The target was the FAD-binding FR-type domain of flavohemoprotein from Bordetella bronchiseptica.

Target sequence: TGWRAFKVVRKTPESAEITSFYLAPADGGATPDYLPGQYVSVRVYVPELGLMQPRQYSLSEAPGMPGQLRISVKREAGSPAGMVSGTLHNRINEGDVLDVSPPQGDFTLD

Starting minibinder sequence: MAGRTKGWSSEQYMELFRLLNEHAMEATFELSHREFQLVAEMLDDSYKLALNPDNEEAFERLADVIEEAEGTLAERVLEKAVDAVEQ

In silico complex, binder last:
């Protein structure tokens, strides 16, 4: 399927609206390498919808946390977009697991 | 394509939302970042229409997003879902 379980190893509020999630593979394997500008897809169960929803987030450097991926999630309003970001902000905590894609985004302008 | 959904019931829009969500997850690794953003907007608008099919603002946004998605994988993902609902 390509989706891989990642554990939230750190959750850091950056501002009133933005929280960073630091992720490591739940299987204990190697964290994938990535290039600047790449992003990942994340899917999370949204209780209000009763289904998994995917969203994409840019990868950023995780200073002091080598071997981990970092995404920064802005809290959004409305439905269902606010339900996904709200789930991440309000319900997903350190120790929880998310399904995460390989790093995506390419230079492939062939 | 947006015209094909005009006048749908709440149930039809909810089915569209569910199928589009499933197809988006299946195509996640093939969609470009921009195409994924368009699909995410289609999901938002279809859900709003499922809650209120008379939501003109949501329908107009869906139509705009579909127009931007023309010729892309995002359009094909949506079309697959629309086709299934129309069956």
């Amino acid at each position: 399927t390509g989706w891989r379980a990642f554990k939230v190893v750190r959750k850091t509020p950056e501002s009133a609206e933005i929280t960073s999630f630091y992720l490591a593979p739940a299987d204990g394997g190697a964290t994938p390498d990535y290039l600047p500008g790449q992003y990942v897809s994340v899917r999370v169960y949204v209780p209000e919808l009763g289904l998994m929803q995917p969203r994409q987030y840019s990868l950023s450097e995780a200073p002091g946390m080598p071997g981990q991926l970092r995404i920064s999630v802005k809290r959004e309003a409305g439905s269902p977009a606010g339900m996904v970001s709200g789930t991440l902000h309000n319900r997903i905590n350190e120790g929880d697991v998310l399904d995460v894609s390989p790093p995506q985004g390419d230079f492939t302008l062939d | 394509m947006a015209g094909r959904t005009k006048g749908w019931s709440s149930e039809q829009y909810m089915e569209l939302f569910r199928l589009l969500n499933e197809h988006a997850m299946e195509a996640t690794f093939e969609l470009s970042h921009r195409e994924f953003q368009l699909v995410a907007e289609m999901l938002d608008d279809s859900y709003k229409l499922a809650l209120n099919p008379d939501n003109e603002e949501a329908f107009e946004r869906l139509a705009d997003v579909i127009e931007e998605a023309e010729g892309t994988l995002a359009e094909r993902v949506l079309e697959k879902a629309v086709d299934a609902v129309e069956q």

Every structure and binding outcome here was computed, and none was measured.

The first trial put isoleucine in place of binder Thr28 and glutamate in place of Phe29. Thr28 had touched target Trp3 and Gln104, while Phe29 had covered target Gly2, Trp3, Ser101 and Pro102. Next to the starting design, the variant was predicted to bind better, and it became the reference, the best design so far and the basis for further edits. Ile28 nestled against target Trp3, Ser41 and Ser101, Glu29 took over a backbone hydrogen bond to target Gln104, and binder Met25 gained target Trp3 and Arg43. Fuller nonpolar packing may have helped, though neither edit was tested alone.

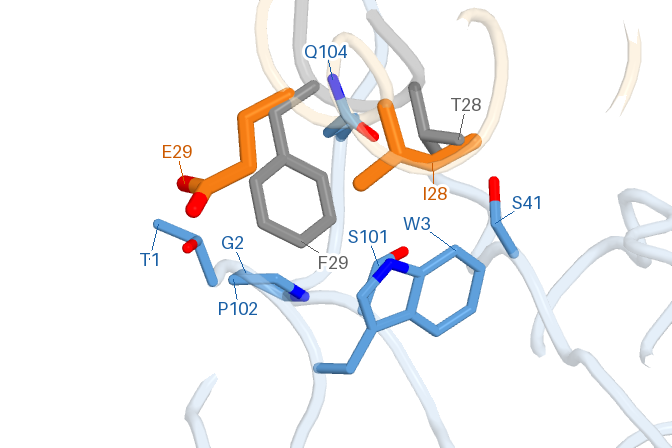
Binder Ile28 and Glu29 near target Trp3, Ser41 and Gln104, with old side chains gray, new ones orange and target residues blue. These views use one predicted model apiece and draw its polar contacts as dashes; the text counts only contacts that most of the models share.

Trial 2 put phenylalanine in place of binder Met25 and alanine in place of Leu43. Met25 had lain against target Trp3, Arg43, Met52 and Pro54, while Leu43 had grazed target Gln53. Predicted target engagement fell far below that of the reference. Phe25 kept methionine's partners, but binder Asn21 lost its hydrogen bond to the target Met52 backbone. The rigid ring may have displaced its neighbours.

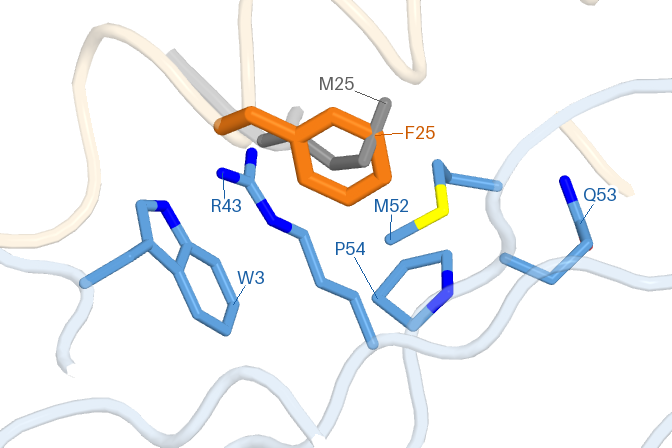
Phenylalanine at binder position 25 among target Trp3, Arg43 and Met52.

Trial 3 put lysine in place of binder Phe36, which had rested on target Pro54, Arg55 and Gln56. With lysine present, the binder's predicted hold loosened greatly. No reliable pose emerged. Losing the ring and bringing a positive charge near target Arg55 could both have hurt.

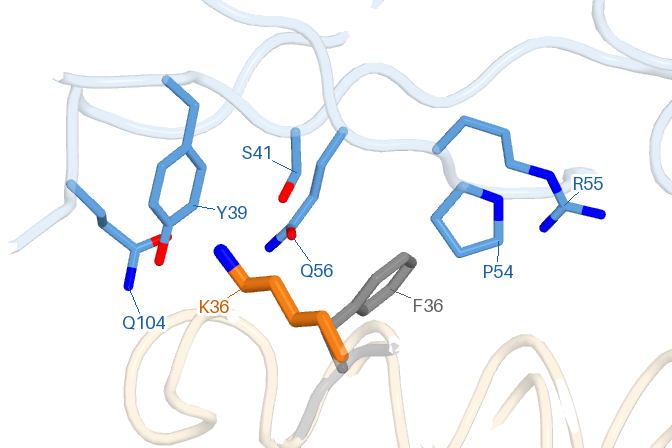
Lysine at binder position 36, overlaid on the reference pose near target Pro54, Arg55 and Gln56.

Trial 4 put glycine in place of that same Phe36 and glutamate in place of binder Asp44, which had formed a salt bridge with target Arg55. The pair amounted to a predicted downgrade to binding. Gly36 only brushed target Gln56, and Glu44 still touched target Pro80 but lacked the salt bridge. Either loss could have been responsible.

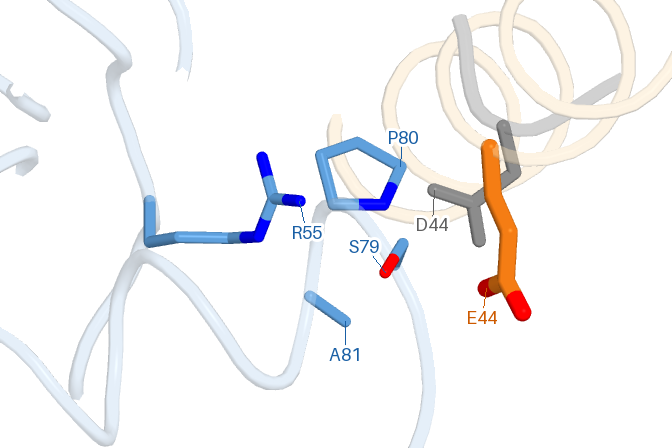
Glutamate at binder position 44 beside target Arg55 and Pro80.

Trial 5 combined phenylalanine in place of binder Met25, on the target patch around Trp3 and Met52, with isoleucine in place of Leu31, a loop residue skimming target Tyr39 and Gln104. Adding these made predicted binding much weaker. Phe25 lacked the backbone hydrogen bond to target Trp3, and binder Ile28 and Glu29 lost some packing. Both Phe25 variants disturbed these neighbours, suggesting that flexible methionine fitted better.

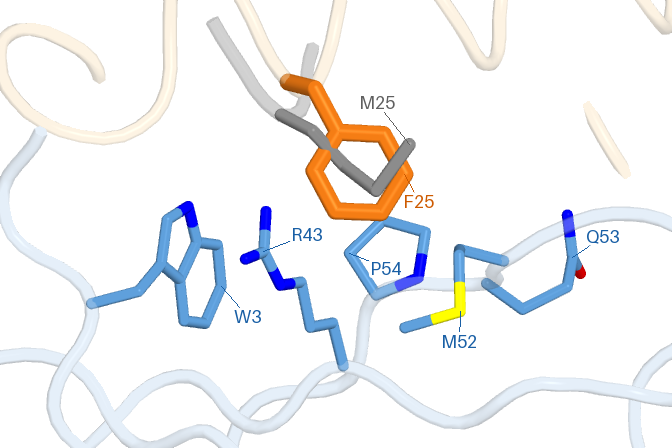
Phenylalanine at binder position 25 with target Trp3, Met52 and Pro54.

Trial 6 put valine in place of both binder Ile28 and Tyr47. Ile28 had contacted target Trp3, Ser41 and Ser101, and Tyr47 had spanned target Leu49, Ser79, Pro80 and Met83. Next to the reference, the variant was predicted to bind worse. Val28 no longer reached target Ser41, and Val47 made no lasting contact, so the smaller side chains probably left useful surface uncovered.

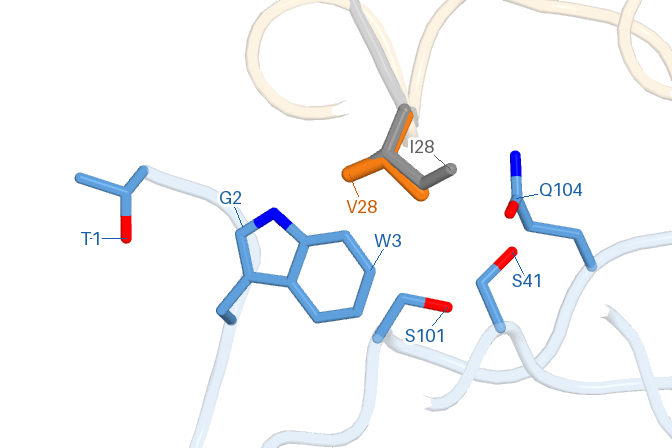
Valine at binder position 28 near target Trp3, Ser41 and Ser101.

Trial 7 tried tryptophan alone in place of binder Ile28, against target Trp3, Ser41 and Ser101. The modelled effect was a large reduction in target engagement. Trp28 spread toward target Gly2, Pro102 and Gln104, while binder Met25 lost its contacts with target Trp3. The bulky ring apparently gained surface at a neighbour's expense.

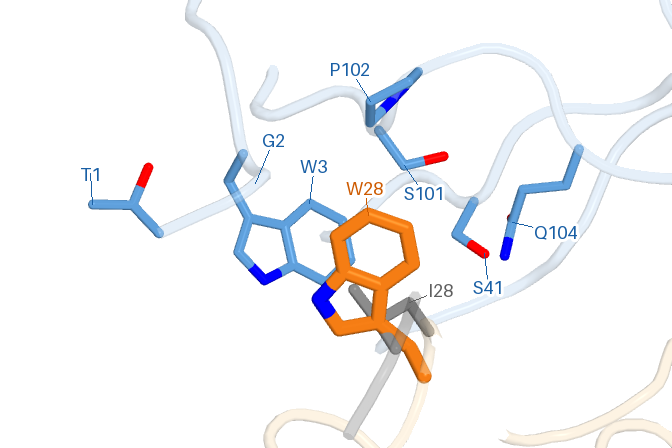
Tryptophan at binder position 28 among target Gly2, Trp3 and Pro102.

Trial 8 put phenylalanine in place of binder Arg18 and tryptophan in place of His33. Arg18 had grazed target Leu51, and His33 had hydrogen-bonded to target Tyr39 and Gln56. With both present, the hold was predicted to loosen sharply. The binder could not be placed with confidence, so no contacts explained the result.

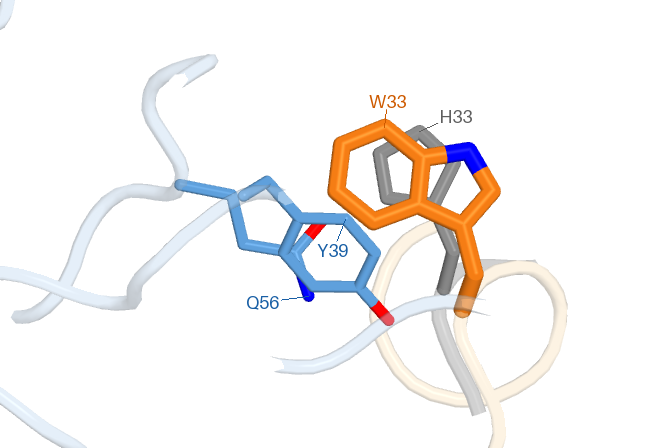
Tryptophan at binder position 33 with target Tyr39 and Gln56.

Trial 9 put isoleucine in place of binder His33, the partner of target Tyr39 and Gln56, and phenylalanine in place of Asp44, the partner of target Arg55 and Pro80. This was a major downgrade to predicted binding. The pose was uncertain, perhaps because nonpolar side chains could not replace the polar interactions.

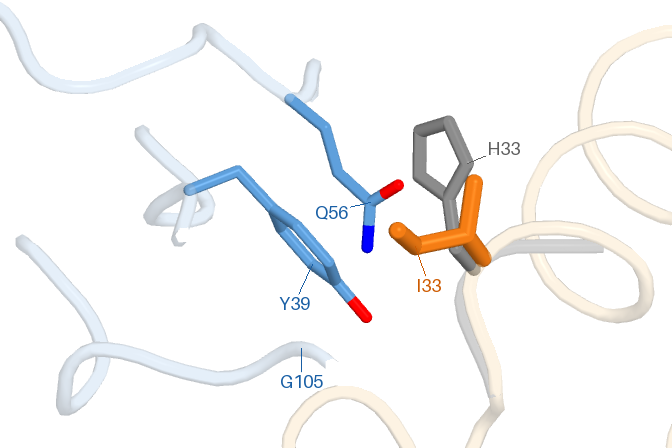
Isoleucine at binder position 33, overlaid on the reference pose near target Tyr39 and Gln56.

Trial 10 put tryptophan in place of binder Asn21 and arginine in place of Glu29. Asn21 had hydrogen-bonded to target Met52 and Gln53, and Glu29 had contacted target Gly2, Pro102 and Gln104. Adding the pair was expected to make binding far weaker. No dependable arrangement was found. Crowding at the small amide's site was one possible cause, and the charge reversal another.

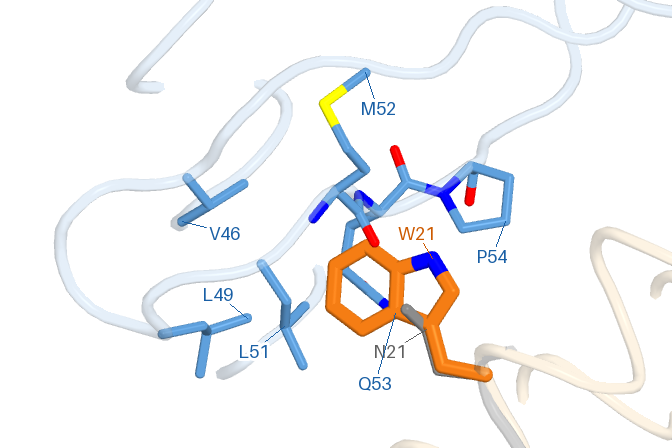
Tryptophan at binder position 21, overlaid on the reference pose near target Met52 and Gln53.

Trial 11 put alanine in place of binder Leu31 and lysine in place of Ser32, loop residues that had both brushed target Tyr39. Next to the reference, the variant was predicted to bind far worse. Its placement was unresolved. Such faint contacts did not explain the drop, although the loop may have helped position the helices.

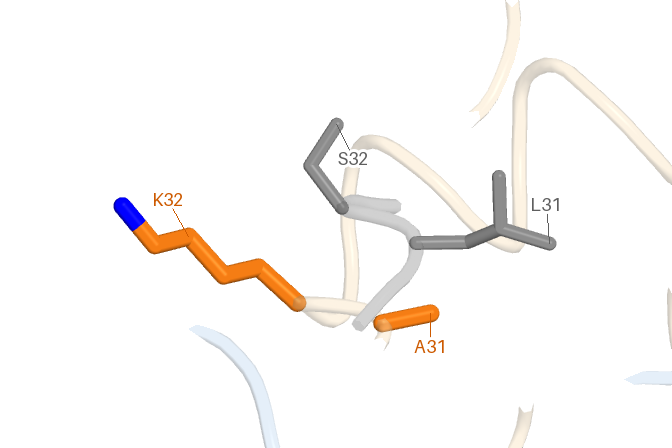
Alanine and lysine at binder positions 31 and 32, with no target residue near enough to draw.

Trial 12 put aspartate in place of binder Ile28, which had packed around target Trp3 and Ser41, and phenylalanine in place of Glu29, which had lain on target Gly2 and Pro102. Computed engagement was reduced relative to the reference. Asp28 hydrogen-bonded to target Ser41, and Phe29 recovered its original contacts. The new bond may not have repaid the cost of partly burying a charge.

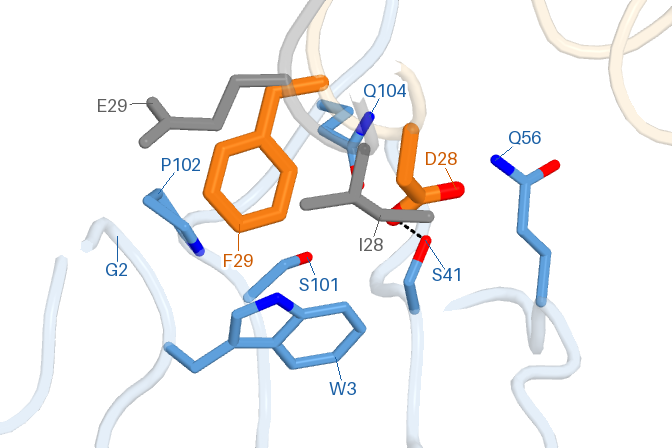
Aspartate and phenylalanine at binder positions 28 and 29 near target Trp3, Ser41 and Pro102.

Trial 13 put arginine in place of binder His33, which had engaged target Tyr39 and Gln56. With arginine present, the predicted hold tightened, and the variant became the reference. Arg33 kept the packing and backbone hydrogen bond with target Tyr39 but dropped the bond to target Gln56. The contacts did not explain the gain.

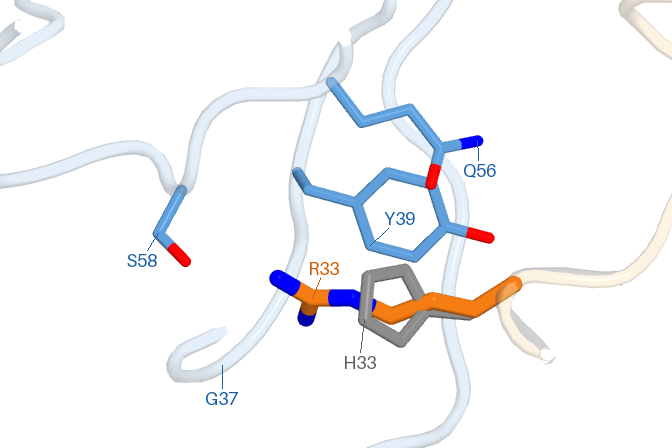
Arginine at binder position 33 near target Tyr39, Gln56 and Ser58.

Trial 14 put tyrosine in place of binder Ala40 and leucine in place of Ser46, neither of which had consistently touched the target. The pair was a predicted upgrade to binding, and both were carried forward. Tyr40 lay against target Arg55 and Ala81, hydrogen-bonding to the latter's backbone, while Leu46 stayed off the interface. The ring's added reach was a plausible reason, though the edits were not separated.

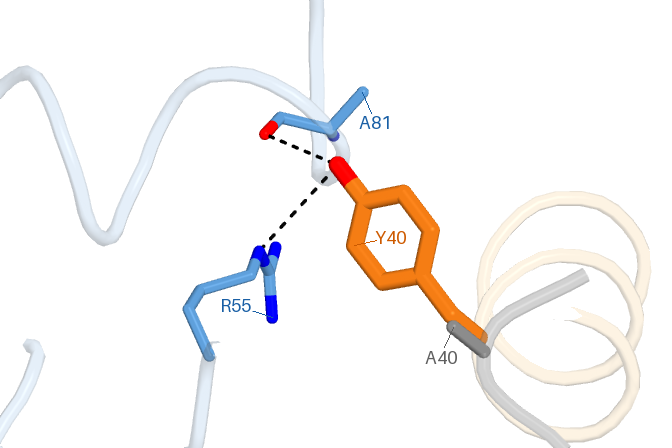
Tyrosine at binder position 40 beside target Arg55 and Ala81.

Trial 15 put glutamate in place of binder Leu43, which had skimmed target Gln53 and Pro80, and arginine in place of Gln87, which had no regular partner. Adding them made predicted binding tighter, and both joined the reference. Glu43 hydrogen-bonded to target Gln53 and Arg87 remained unengaged, while binder Tyr40 lost its hydrogen bond. A polar partner for the target's amide may have helped, but a contribution from Arg87 could not be excluded.

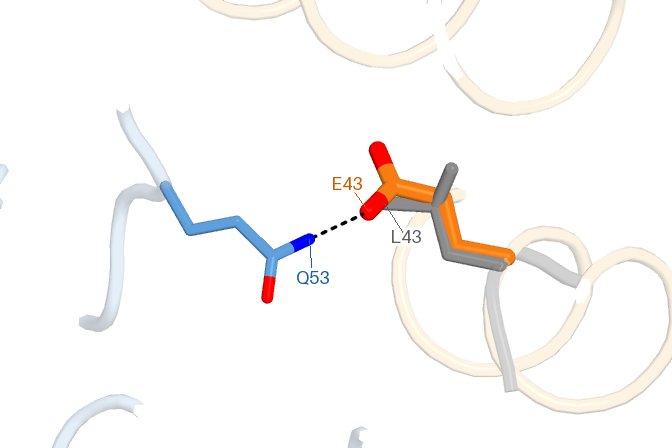
Glutamate at binder position 43 beside target Gln53.

Trial 16 put leucine in place of binder Ile28, then touching target Gly2, Trp3, Ser41 and Ser101, and threonine in place of Leu31, which had grazed target Gln104. The variant was predicted to bind about as well as the reference, which was retained. Leu28 kept most of the packing, and binder Arg33 and Tyr40 gained contacts while Glu29 lost its own. These shifts may have cancelled out.

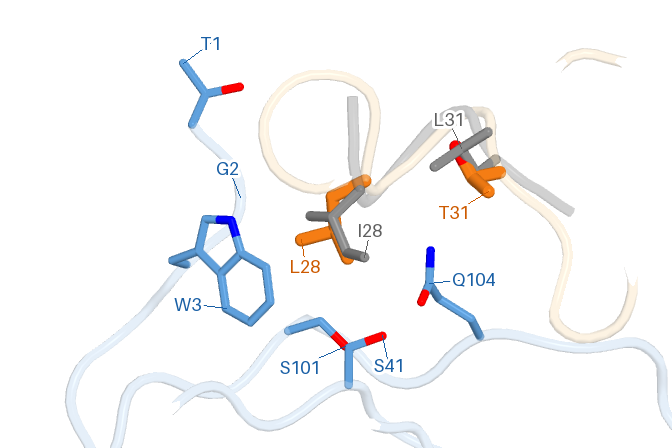
Leucine and threonine at binder positions 28 and 31, with target Trp3, Ser101 and Gln104.

Trial 17 put threonine in place of binder Phe17, which had leaned on target Leu49, and methionine in place of Asp44, by then only brushing target Ser79, Pro80 and Ala81. Predicted engagement dropped steeply. Met44 settled against target Pro80 and Ala81, but Thr17 made no persistent contact and binder Tyr47 lost target Ser79. Lost aromatic packing may have outweighed methionine's additions.

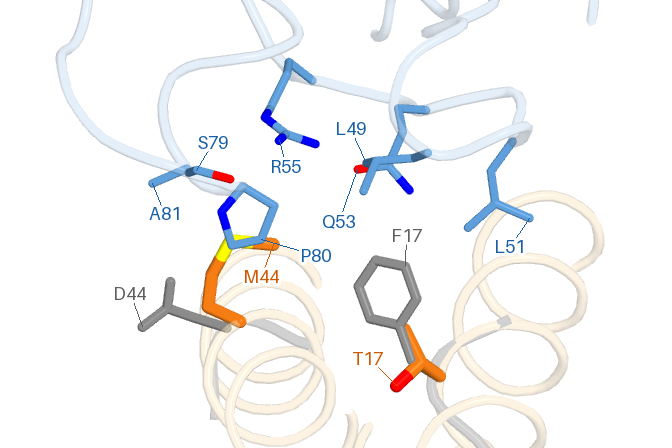
Threonine and methionine at binder positions 17 and 44, with target Leu49, Pro80 and Ala81.

Trial 18 put glutamine in place of binder Met25 and aspartate in place of Glu29. Met25 had covered target Trp3, Arg43, Met52 and Pro54, and Glu29 had met target Gly2, Pro102 and Gln104. With these present, the modelled hold loosened greatly. Gln25 added hydrogen bonds to target Arg43 and Met52, while Asp29 made only glancing contacts. Burying a polar amide, shortening the acid, or both may have been costly.

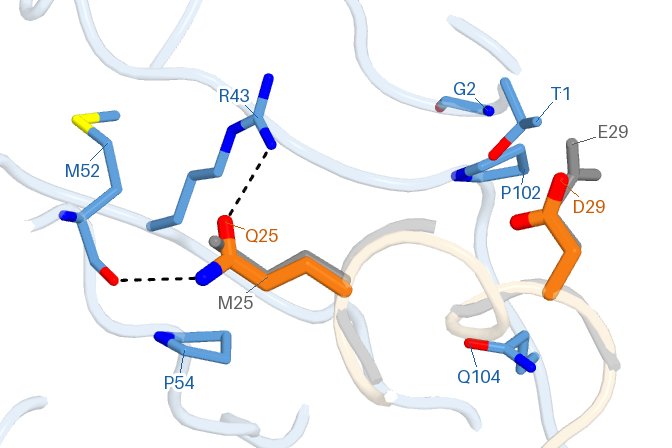
Glutamine and aspartate at binder positions 25 and 29 near target Arg43, Met52 and Pro102.

The best design overall came from trial 15 and carried Ile28, Glu29, Arg33, Tyr40, Glu43, Leu46 and Arg87. It was predicted to bind far better than the start, with a confidently modelled interface.

Final sequence: MAGRTKGWSSEQYMELFRLLNEHAMEAIEELSRREFQLVYEMEDDLYKLALNPDNEEAFERLADVIEEAEGTLAERVLEKAVDAVER

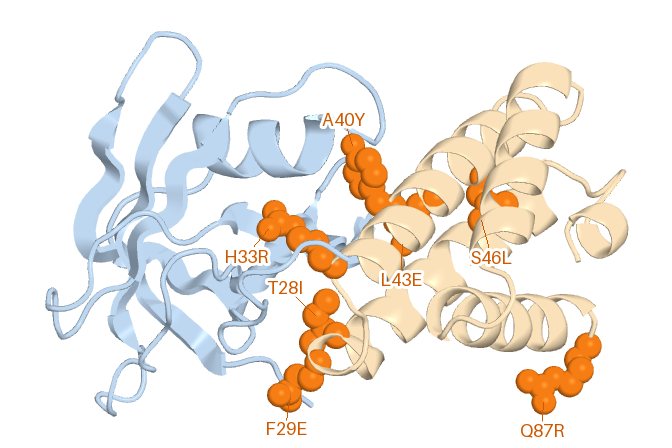
The final complex, with the target pale blue, the binder pale orange and side chains that differ from the start as orange spheres.

On the binder's first helix, the predictions favored medium-sized nonpolar side chains around target Trp3: methionine at 25 and isoleucine, or perhaps leucine, at 28. Beside them, the favored design had glutamate at 29, the small amide of Asn21 bonding to target Met52 and Gln53, and the ring of Phe17 on target Leu49. On the second helix, they favored arginine at 33 against target Tyr39, aromatic rings at 36 and 40 along target Arg55, another at 47 over target Leu49 and Pro80, and a polar partner at 43 for target Gln53.

The predictions argued against bulky rings at binder positions 21, 25 and 28, polar replacements at 25 and 28, removal of the interface rings at 17, 36 and 47, and alanine with lysine in the loop at 31 and 32, although most of this evidence came from paired edits. Extra contacts did not ensure better predicted binding, especially when neighbouring residues lost theirs.